Scientist: The target is small ribosomal subunit protein bS6 from a Latescibacteria bacterium.

Target sequence: MQRIYEMVVVLDPQLEDEGREAAIGRIKDLLSARGGEVLSVEHWGVRRLAYEIRKRRQGYYILFFFRADGSTIPEFERNLNMDDAVLRHLIIVSEENPTAQEAA

Starting nanobody, numbered sequentially: QVQLVESGGGLVQAGGSLRLSCGASGTTSKFYFRGWYRQASGKQRELVASIYSNGAINYADSVKGRFTISRDNAKNTVYLQMNSLKPEDTAVYYCKASQYDGLIKEYYWGQGTQVTVSS

Predicted structure:
């Protein structure tokens, strides 16, 4: 069953524009390879981390909305955890799309 | 603490117009989502219109062409222009806003404003 997800990705803040676009591309490729699709990408820019990760006190935050089968999420997260560009991520089922908004 | 306050509701005749406002206070953080919902008596709350920080807009089919969502970022306010109102639009209208504090998702609801459309 496909659902709409929200994902916040925290990238290495030292990546240049090309490195960030490459990371976004890898994320898009991982999802499309498993029948998913990125619906939108919003860059939030550099922000402070709540705690230090790999000697970084800042991260580059990006918000994704994507469609995917829930069964594919665990492997997708494993790939994110292994990607050196990705410091942290959070994935949740989106409540703001039309189907997710029915029960407020 | 964040507070959302709706205003602009009231009684209007069918075919009329109203403009709802939703102001936000208690935060300097940018909301990535602002939306209007409505709940008619005895029914589930439904999304009416939404706008994302990147400018993407969505409308429920039942209001397309009649309602327009807009925002004023300087005032941290979102609006819903409601034209060609029908008795079926009668409901309590709520605004919702969503933000992330780091990796923690937070969202807020206003207390609602009544819109009544008489035939």
């Amino acid at each position: 069953m496909q659902r709409i997800y929200e994902m916040v990705v925290v990238l290495d803040p030292q990546l240049e524009d090309e490195g960030r676009e490459a990371a976004i591309g890898r994320i898009k490729d991982l999802l499309s390879a498993r029948g998913g699709e990125v619906l939108s990408v919003e860059h939030w820019g550099v922000r402070r981390l709540a705690y230090e990760i790999r000697k970084r006190r800042q991260g580059y935050y990006i918000l994704f909305f994507f469609r995917a089968d829930g069964s594919t999420i665990p492997e997708f997260e494993r790939n994110l955890n292994m990607d050196d560009a990705v410091l942290r991520h959070l994935i949740i089922v989106s409540e703001e799309n039309p189907t997710a908004q029915e029960a407020a | 603490q964040v507070q959302l306050v709706e205003s602009g509701g009231g009684l209007v005749q069918a075919g009329g117009s109203l403009r709802l406002s939703c102001g936000a206070s208690g935060t300097t953080s940018k909301f990535y989502f602002r939306g209007w919902y409505r709940q008619a008596s005895g029914k589930q709350r439904e999304l009416v219109a939404s706008i994302y920080s990147n400018g993407a807009i969505n409308y429920a089919d039942s209001v397309k062409g009649r309602f327009t969502i807009s925002r004023d970022n300087a005032k941290n306010t979102v609006y819903l222009q409601m034209n060609s109102l029908k008795p079926e639009d009668t409901a309590v209208y709520y605004c919702k806003a969503s933000q992330y504090d780091g990796l923690i998702k937070e969202y807020y609801w206003g207390q609602g404003t009544q819109v009544t459309v008489s035939s």

All structures and binding outcomes here are computed, not measured.

The first variant puts threonine in place of the binder's Lys30, glutamine in place of Tyr32 and histidine in place of Lys105. On the target, Lys30 grazes Glu42, Tyr32 hydrogen-bonds to Glu6 and Glu96 and lies against Leu63 and Phe65, and Lys105 salt-bridges both those glutamates. Is the complex strengthened or weakened?

Colleague: Greatly weakened, in the prediction, with no reliable pose. Losing both an aromatic ring and a positive charge beside the glutamates probably hurts.

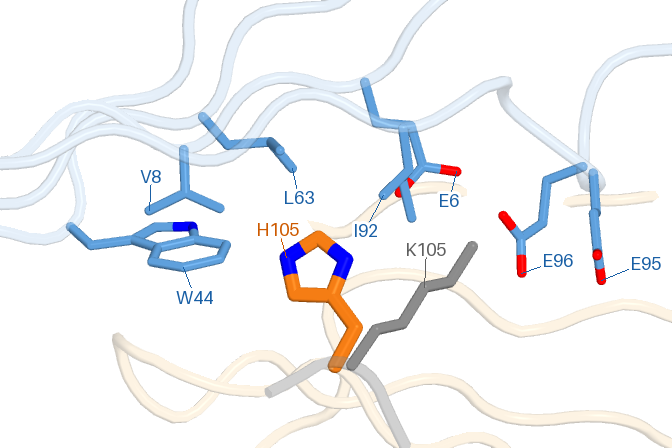
Histidine in place of Lys105, overlaid on the earlier pose near target Glu6, Ile92 and Glu96, with the old side chain gray, the new orange and target residues blue. These views use one predicted model apiece and draw its polar contacts as dashes; the text goes by what most predictions agree on, which may be fewer bonds.

Scientist: Characterise arginine in place of both Tyr52, which rests on target Phe65, and Lys105, the glutamates' partner.

Colleague: Predicted binding is impaired, and the pose is uncertain. Arginine may suit the hydrophobic Phe65 poorly, or fit differently between the glutamates.

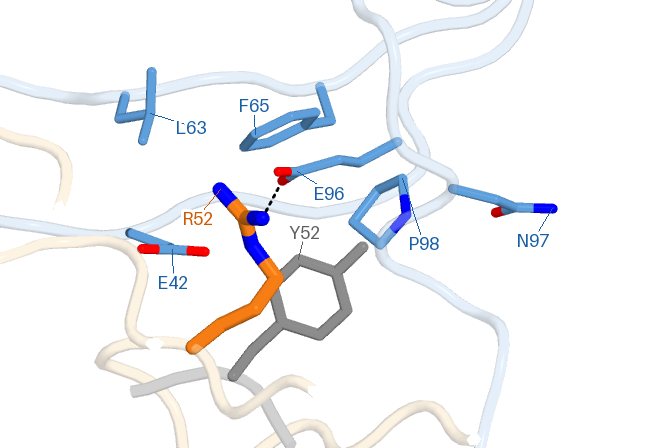
Arginine in place of Tyr52, with target Phe65, Glu96 and Pro98.

Scientist: Would binding be better or worse with tyrosine in place of Phe33, which lies against target Glu96, and valine in place of Ala56, which has no steady contact?

Colleague: Better, as modelled, so this becomes the current lead. Tyr33 keeps the contact and Val56 just reaches target Pro98. Neither edit can claim the gain alone.

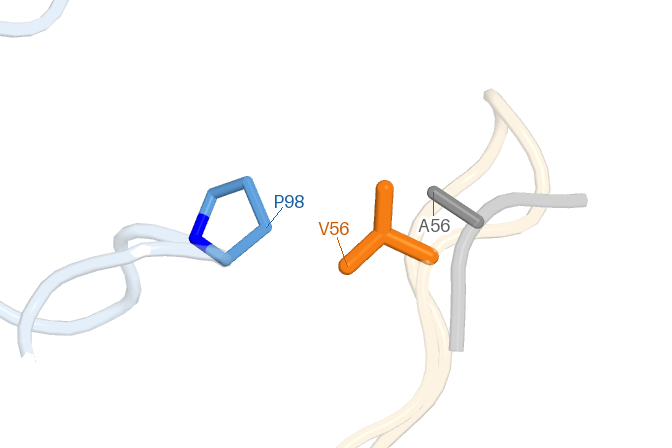
Valine in place of Ala56, with target Pro98.

Scientist: Would you keep or drop phenylalanine in place of Tyr52? In the current lead, this CDR2 tyrosine contacts target Phe65, Glu96, Asn97 and Pro98, and hydrogen-bonds to the backbone of Glu96 and Asn97.

Colleague: Keep it; predicted binding improves. Phe52 retains all four contacts without the hydrogen bonds. The ring seems to be what matters, and the hydroxyl may not repay the cost of shedding its water.

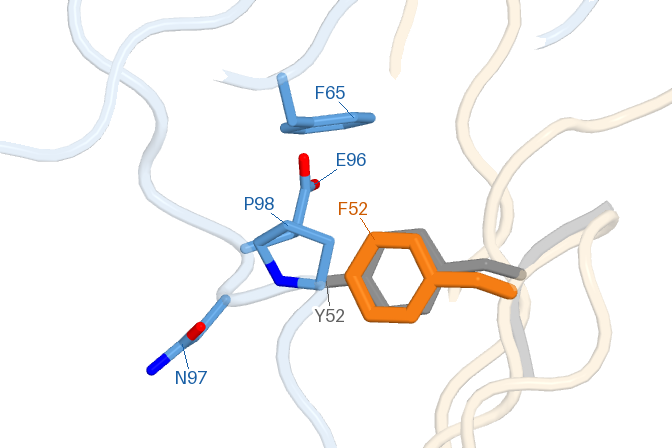
Phenylalanine in place of Tyr52, with target Phe65, Glu96, Asn97 and Pro98.

Scientist: True or false: little changes with glutamine in place of Tyr32 and methionine in place of Tyr100. Both tyrosines hydrogen-bond to target Glu6 and touch Trp44, and Tyr100 also meets Val8.

Colleague: False; predicted binding deteriorates sharply, leaving no dependable pose. Flexible chains probably cannot replace rings that cover a hydrophobic surface while presenting hydroxyls to Glu6.

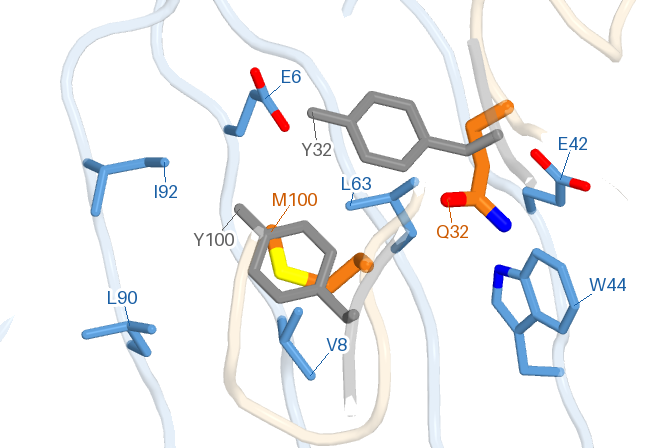
Methionine in place of Tyr100 and glutamine in place of Tyr32, with target Glu6, Val8 and Trp44.

Scientist: Take phenylalanine in place of Tyr33, which leans on target Glu96, and valine in place of Ser98, which hydrogen-bonds to it. Stronger or weaker?

Colleague: Neither, by prediction, so the current lead stays. Phe33 keeps its contact, Val98 only brushes Glu96, and Val56 leaves target Pro98. A new hydrogen bond from binder Tyr107 to target Glu95 may compensate.

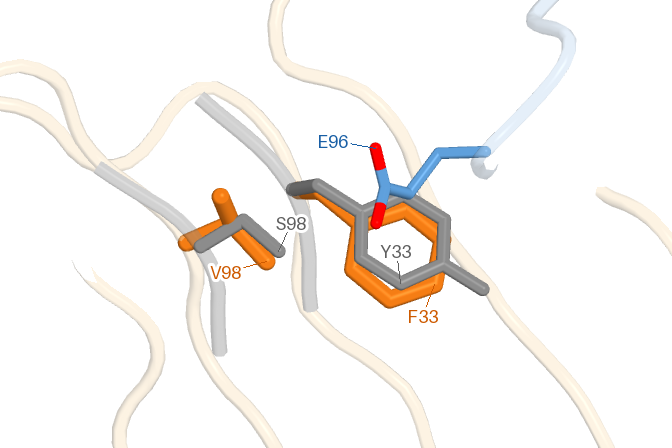
Phenylalanine in place of Tyr33 and valine in place of Ser98, with target Glu96.

Scientist: How would you describe proline in place of Tyr32 and threonine in place of Ser98? Both originals hydrogen-bond to target Glu96, and Tyr32 also reaches Glu6, Trp44, Leu63 and Phe65.

Colleague: Modelled binding is impaired. Pro32 retains only target Leu63, which binder Tyr100 now touches too, and Thr98 hardly meets Glu96. Since valine at 98 was tolerated in the previous variant, the missing ring is the likelier cause.

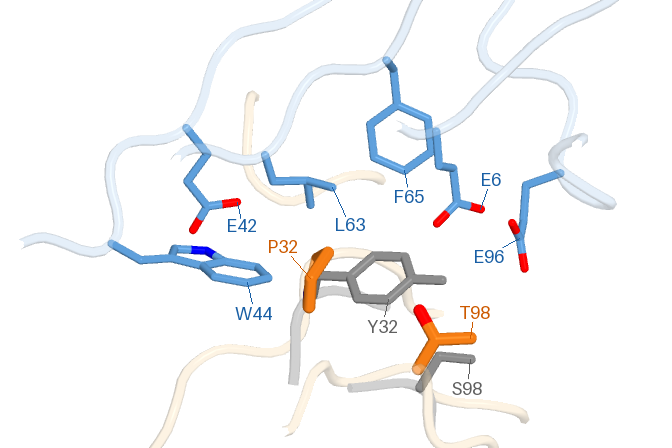
Proline in place of Tyr32 and threonine in place of Ser98, with target Glu6, Leu63 and Glu96.

Scientist: Better or worse with asparagine in place of Tyr32, phenylalanine in place of Tyr100 and leucine in place of Tyr107? The first two bond to target Glu6; the third skims Glu95.

Colleague: Much worse, the prediction says, with no settled pose. Both hydroxyls serving Glu6 disappear, but with the ring at 32 also gone, this doesn't show whether phenylalanine alone would do at 100.

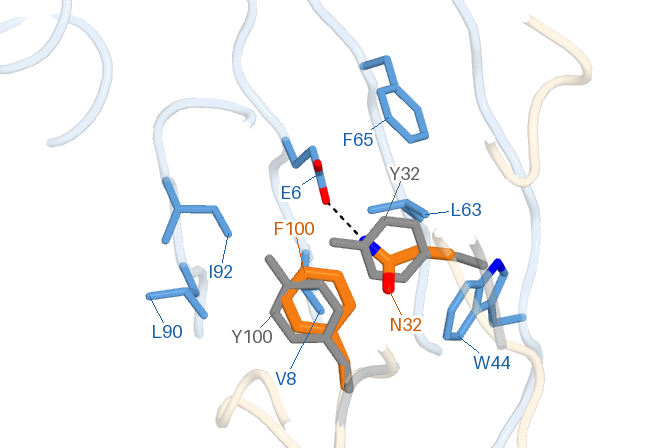
Phenylalanine in place of Tyr100 and asparagine in place of Tyr32, with target Glu6, Val8 and Trp44.

Scientist: Keep or drop valine in place of Tyr33, which sits against target Glu96?

Colleague: Drop it; predicted binding suffers. Val33 still touches Glu96, but binder Tyr32 and Lys105 lose their bonds to it. A large ring may hold that glutamate where its partners can reach it.

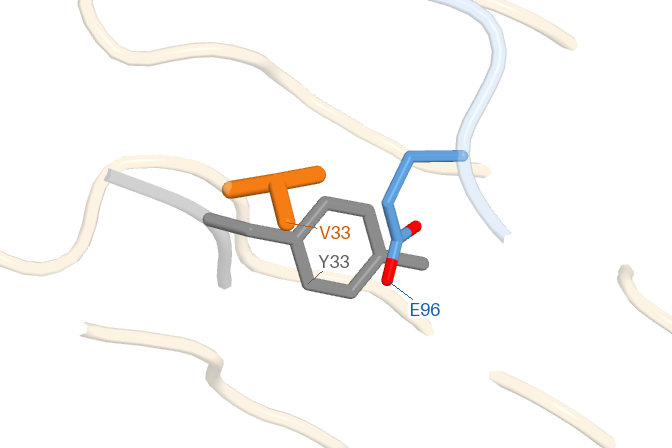
Valine in place of Tyr33, with target Glu96.

Scientist: True or false: it matters little to have isoleucine in place of Tyr32, the partner of target Glu6 and Glu96, and histidine in place of Leu103, which contacts target Val8, Arg88 and Leu90.

Colleague: False; computed binding falls steeply. Ile32 keeps Trp44 and Leu63 but loses Phe65 and both hydrogen bonds. His103 gains a hydrogen bond to Arg88 but leaves Val8. That bond apparently cannot offset the losses.

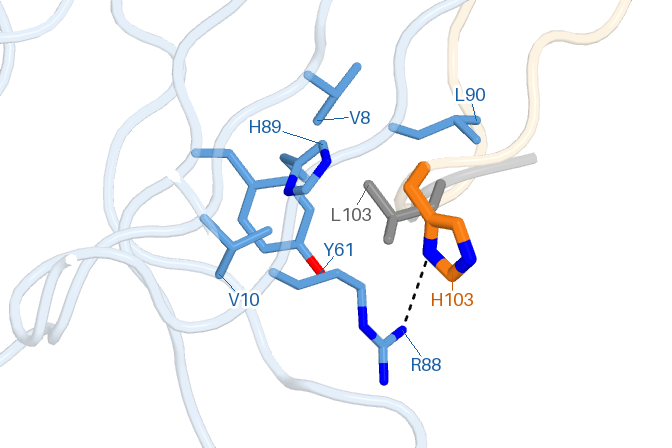
Histidine in place of Leu103, with target Val8, Arg88 and Leu90.

Scientist: Next come glutamine in place of Asn58, which hydrogen-bonds to the target backbone at Asn97 and Gln101, and lysine in place of Tyr100, by target Glu6, Val8 and Trp44. Do they strengthen or weaken the complex?

Colleague: They are predicted to weaken it greatly, and no convincing pose emerges. Lysine could pair with Glu6 but probably suits the hydrophobic neighbours poorly, while glutamine may overshoot the backbone.

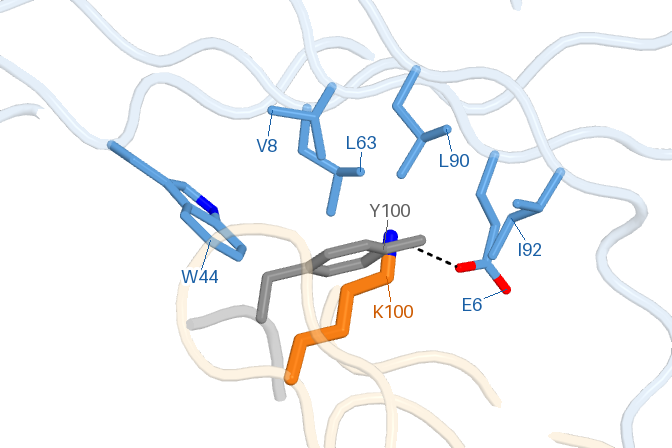
Lysine in place of Tyr100, with target Glu6, Val8 and Trp44.

Scientist: Characterise leucine in place of Phe52, glutamine in place of Gly102 and glycine in place of Tyr107. On the target, Phe52 sits between Phe65 and Pro98, Gly102 grazes Val8 and Tyr61, and Tyr107 skims Glu95.

Colleague: Predicted binding is badly impaired, with the pose unresolved. Leucine may cover less than the ring does, though either other edit could contribute.

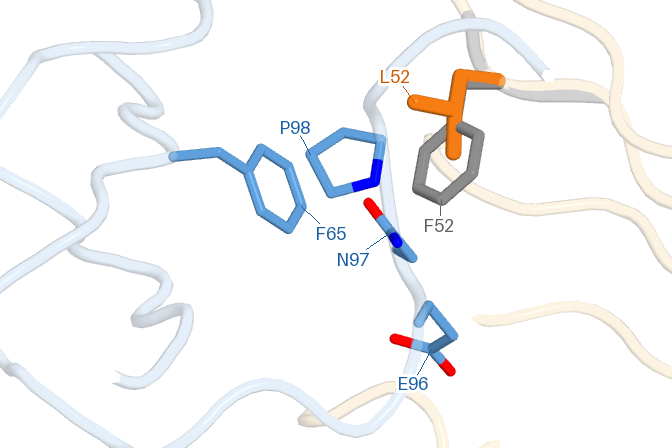
Leucine in place of Phe52, overlaid on the earlier pose near target Phe65 and Pro98.

Scientist: Better or worse with phenylalanine in place of Tyr59, whose backbone hydrogen-bonds to target Gln101?

Colleague: Neither; predicted binding is similar, and the edit isn't carried forward. Binder Val56 slips off target Pro98, but the backbone bond survives, needing no side-chain hydroxyl.

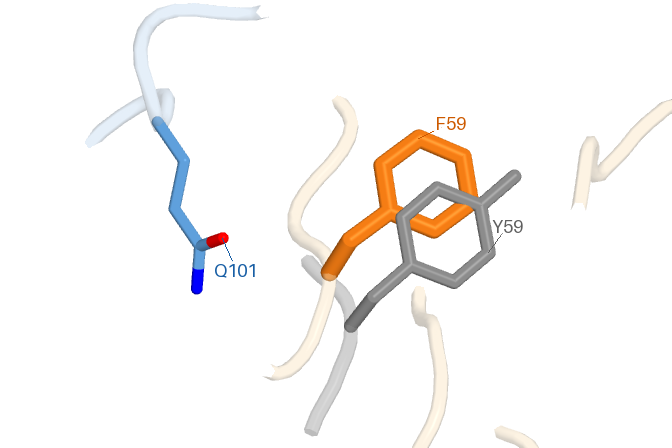
Phenylalanine in place of Tyr59, with target Gln101.

Scientist: Would you keep that same edit paired with aspartate in place of Tyr33, the neighbour of target Glu96?

Colleague: Drop it; expected binding suffers heavily, with no trustworthy pose. Phe59 alone was neutral, which points to Asp33. It removes the ring and probably repels Glu96.

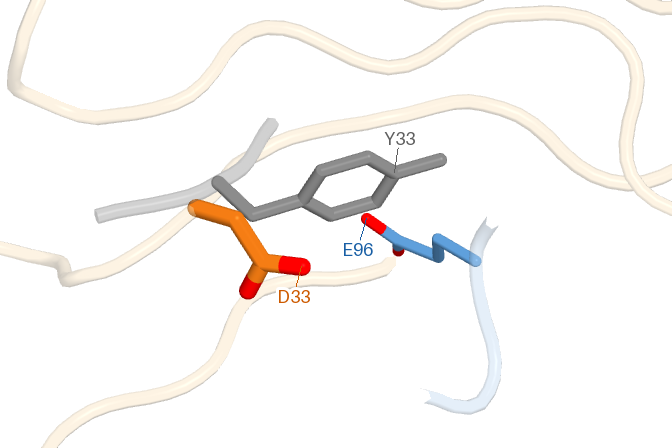
Aspartate in place of Tyr33, with target Glu96.

Scientist: True or false: little changes with leucine in place of Ser29, which has no steady contact, and asparagine in place of Ser98, which hydrogen-bonds to target Glu96.

Colleague: False; predicted binding improves, making this the current lead. Asn98 keeps the bond, binder Tyr32 loses its own to Glu96, and Leu29 stays clear of the target. The amide may fit better, but the contacts don't explain the gain.

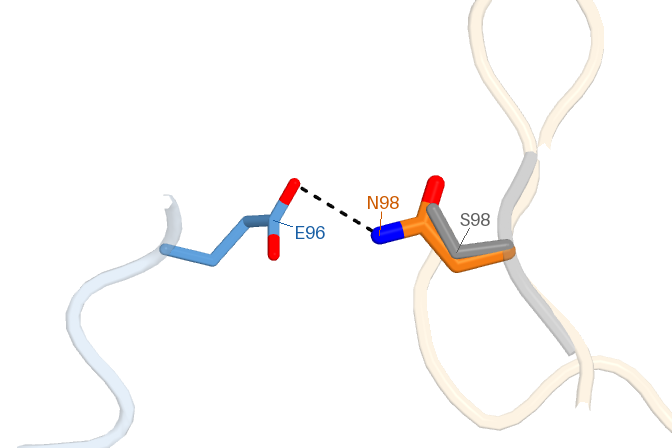
Asparagine in place of Ser98, with target Glu96.

Scientist: Now serine in place of Leu29, alanine in place of Val56 and glutamate in place of Asp101. Only Val56 has steady contacts, with target Pro98 and Thr99. Stronger or weaker?

Colleague: Neither, as computed, so the current lead stands. Ala56 only grazes the target's tail, binder Ile57 gains a backbone bond to target Gln101, and the other two make no steady contact. This hints that Asn98 mattered more than Leu29.

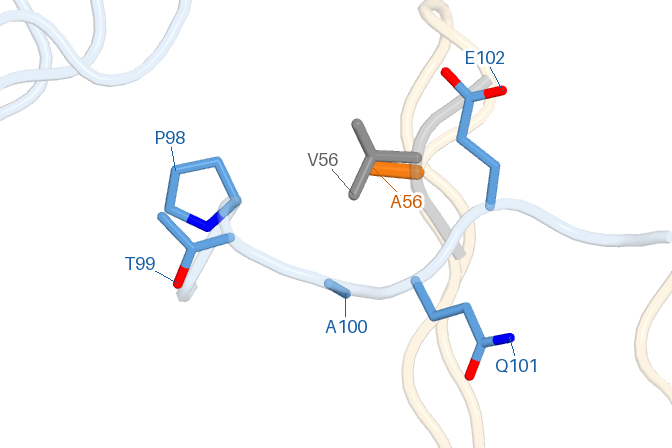
Alanine in place of Val56, with target Pro98, Thr99, Ala100 and Glu102.

Scientist: Characterise proline in place of Lys30, serine in place of Asn54 and aspartate in place of Gly102. Lys30 has no steady contact, Asn54 brushes target Ser40 and Glu42, and Gly102 grazes target Val8 and Tyr61.

Colleague: Predicted binding improves, and all three are kept. Asp102 salt-bridges target Arg88 and hydrogen-bonds to Tyr61 and the Ala50 backbone. Pro30 rests on target Arg47, while Ser54 makes no steady contact. Asp102's polar network is the likeliest contributor, though it isn't isolated.

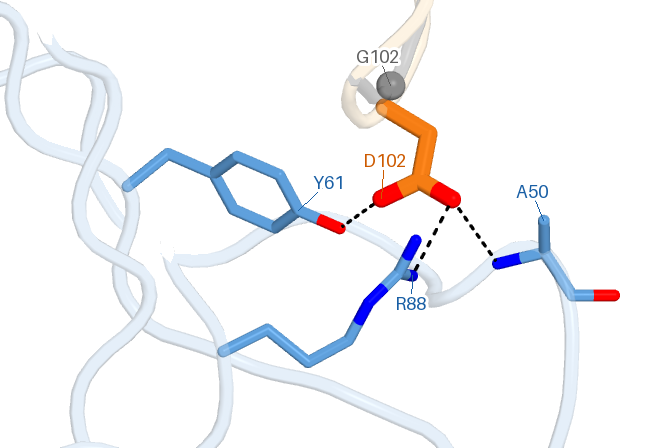
Aspartate in place of Gly102, with target Ala50, Tyr61 and Arg88.

Scientist: Which design comes out best overall?

Colleague: That one, predicted to bind far better than the start. It carries Leu29, Pro30, Tyr33, Phe52, Ser54, Val56, Asn98 and Asp102.

Final sequence: QVQLVESGGGLVQAGGSLRLSCGASGTTLPFYYRGWYRQASGKQRELVASIFSSGVINYADSVKGRFTISRDNAKNTVYLQMNSLKPEDTAVYYCKANQYDDLIKEYYWGQGTQVTVSS

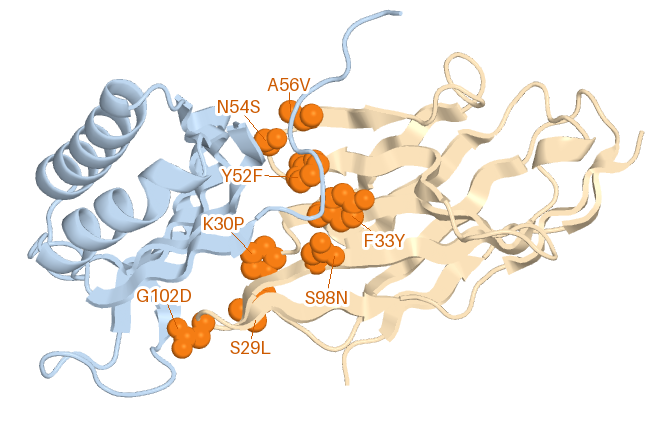
The final complex, with the target pale blue, the binder pale orange and side chains that differ from the start as orange spheres.

Scientist: So what does this target want from a binder?

Colleague: The predictions favor tyrosines at binder positions 32 and 100, covering the hydrophobic face around target Trp44 and bonding to Glu6. Every variant replacing either fares worse, although always alongside other edits. Target Glu6 and Glu96 suit lysine at 105, and Glu96 also suits lysine at 96, a small hydrogen-bond donor at 98 and a ring at 33.

They also favor phenylalanine at 52 against target Phe65 and Pro98, asparagine at 58 along the tail's backbone, leucine at 103 by target Val8 and Leu90, and aspartate at 102 facing Arg88. Binder positions 29, 56 and 59 look more forgiving. They argue against giving up the interface rings, putting positive charges on the hydrophobic patches, or placing an acid beside Glu96.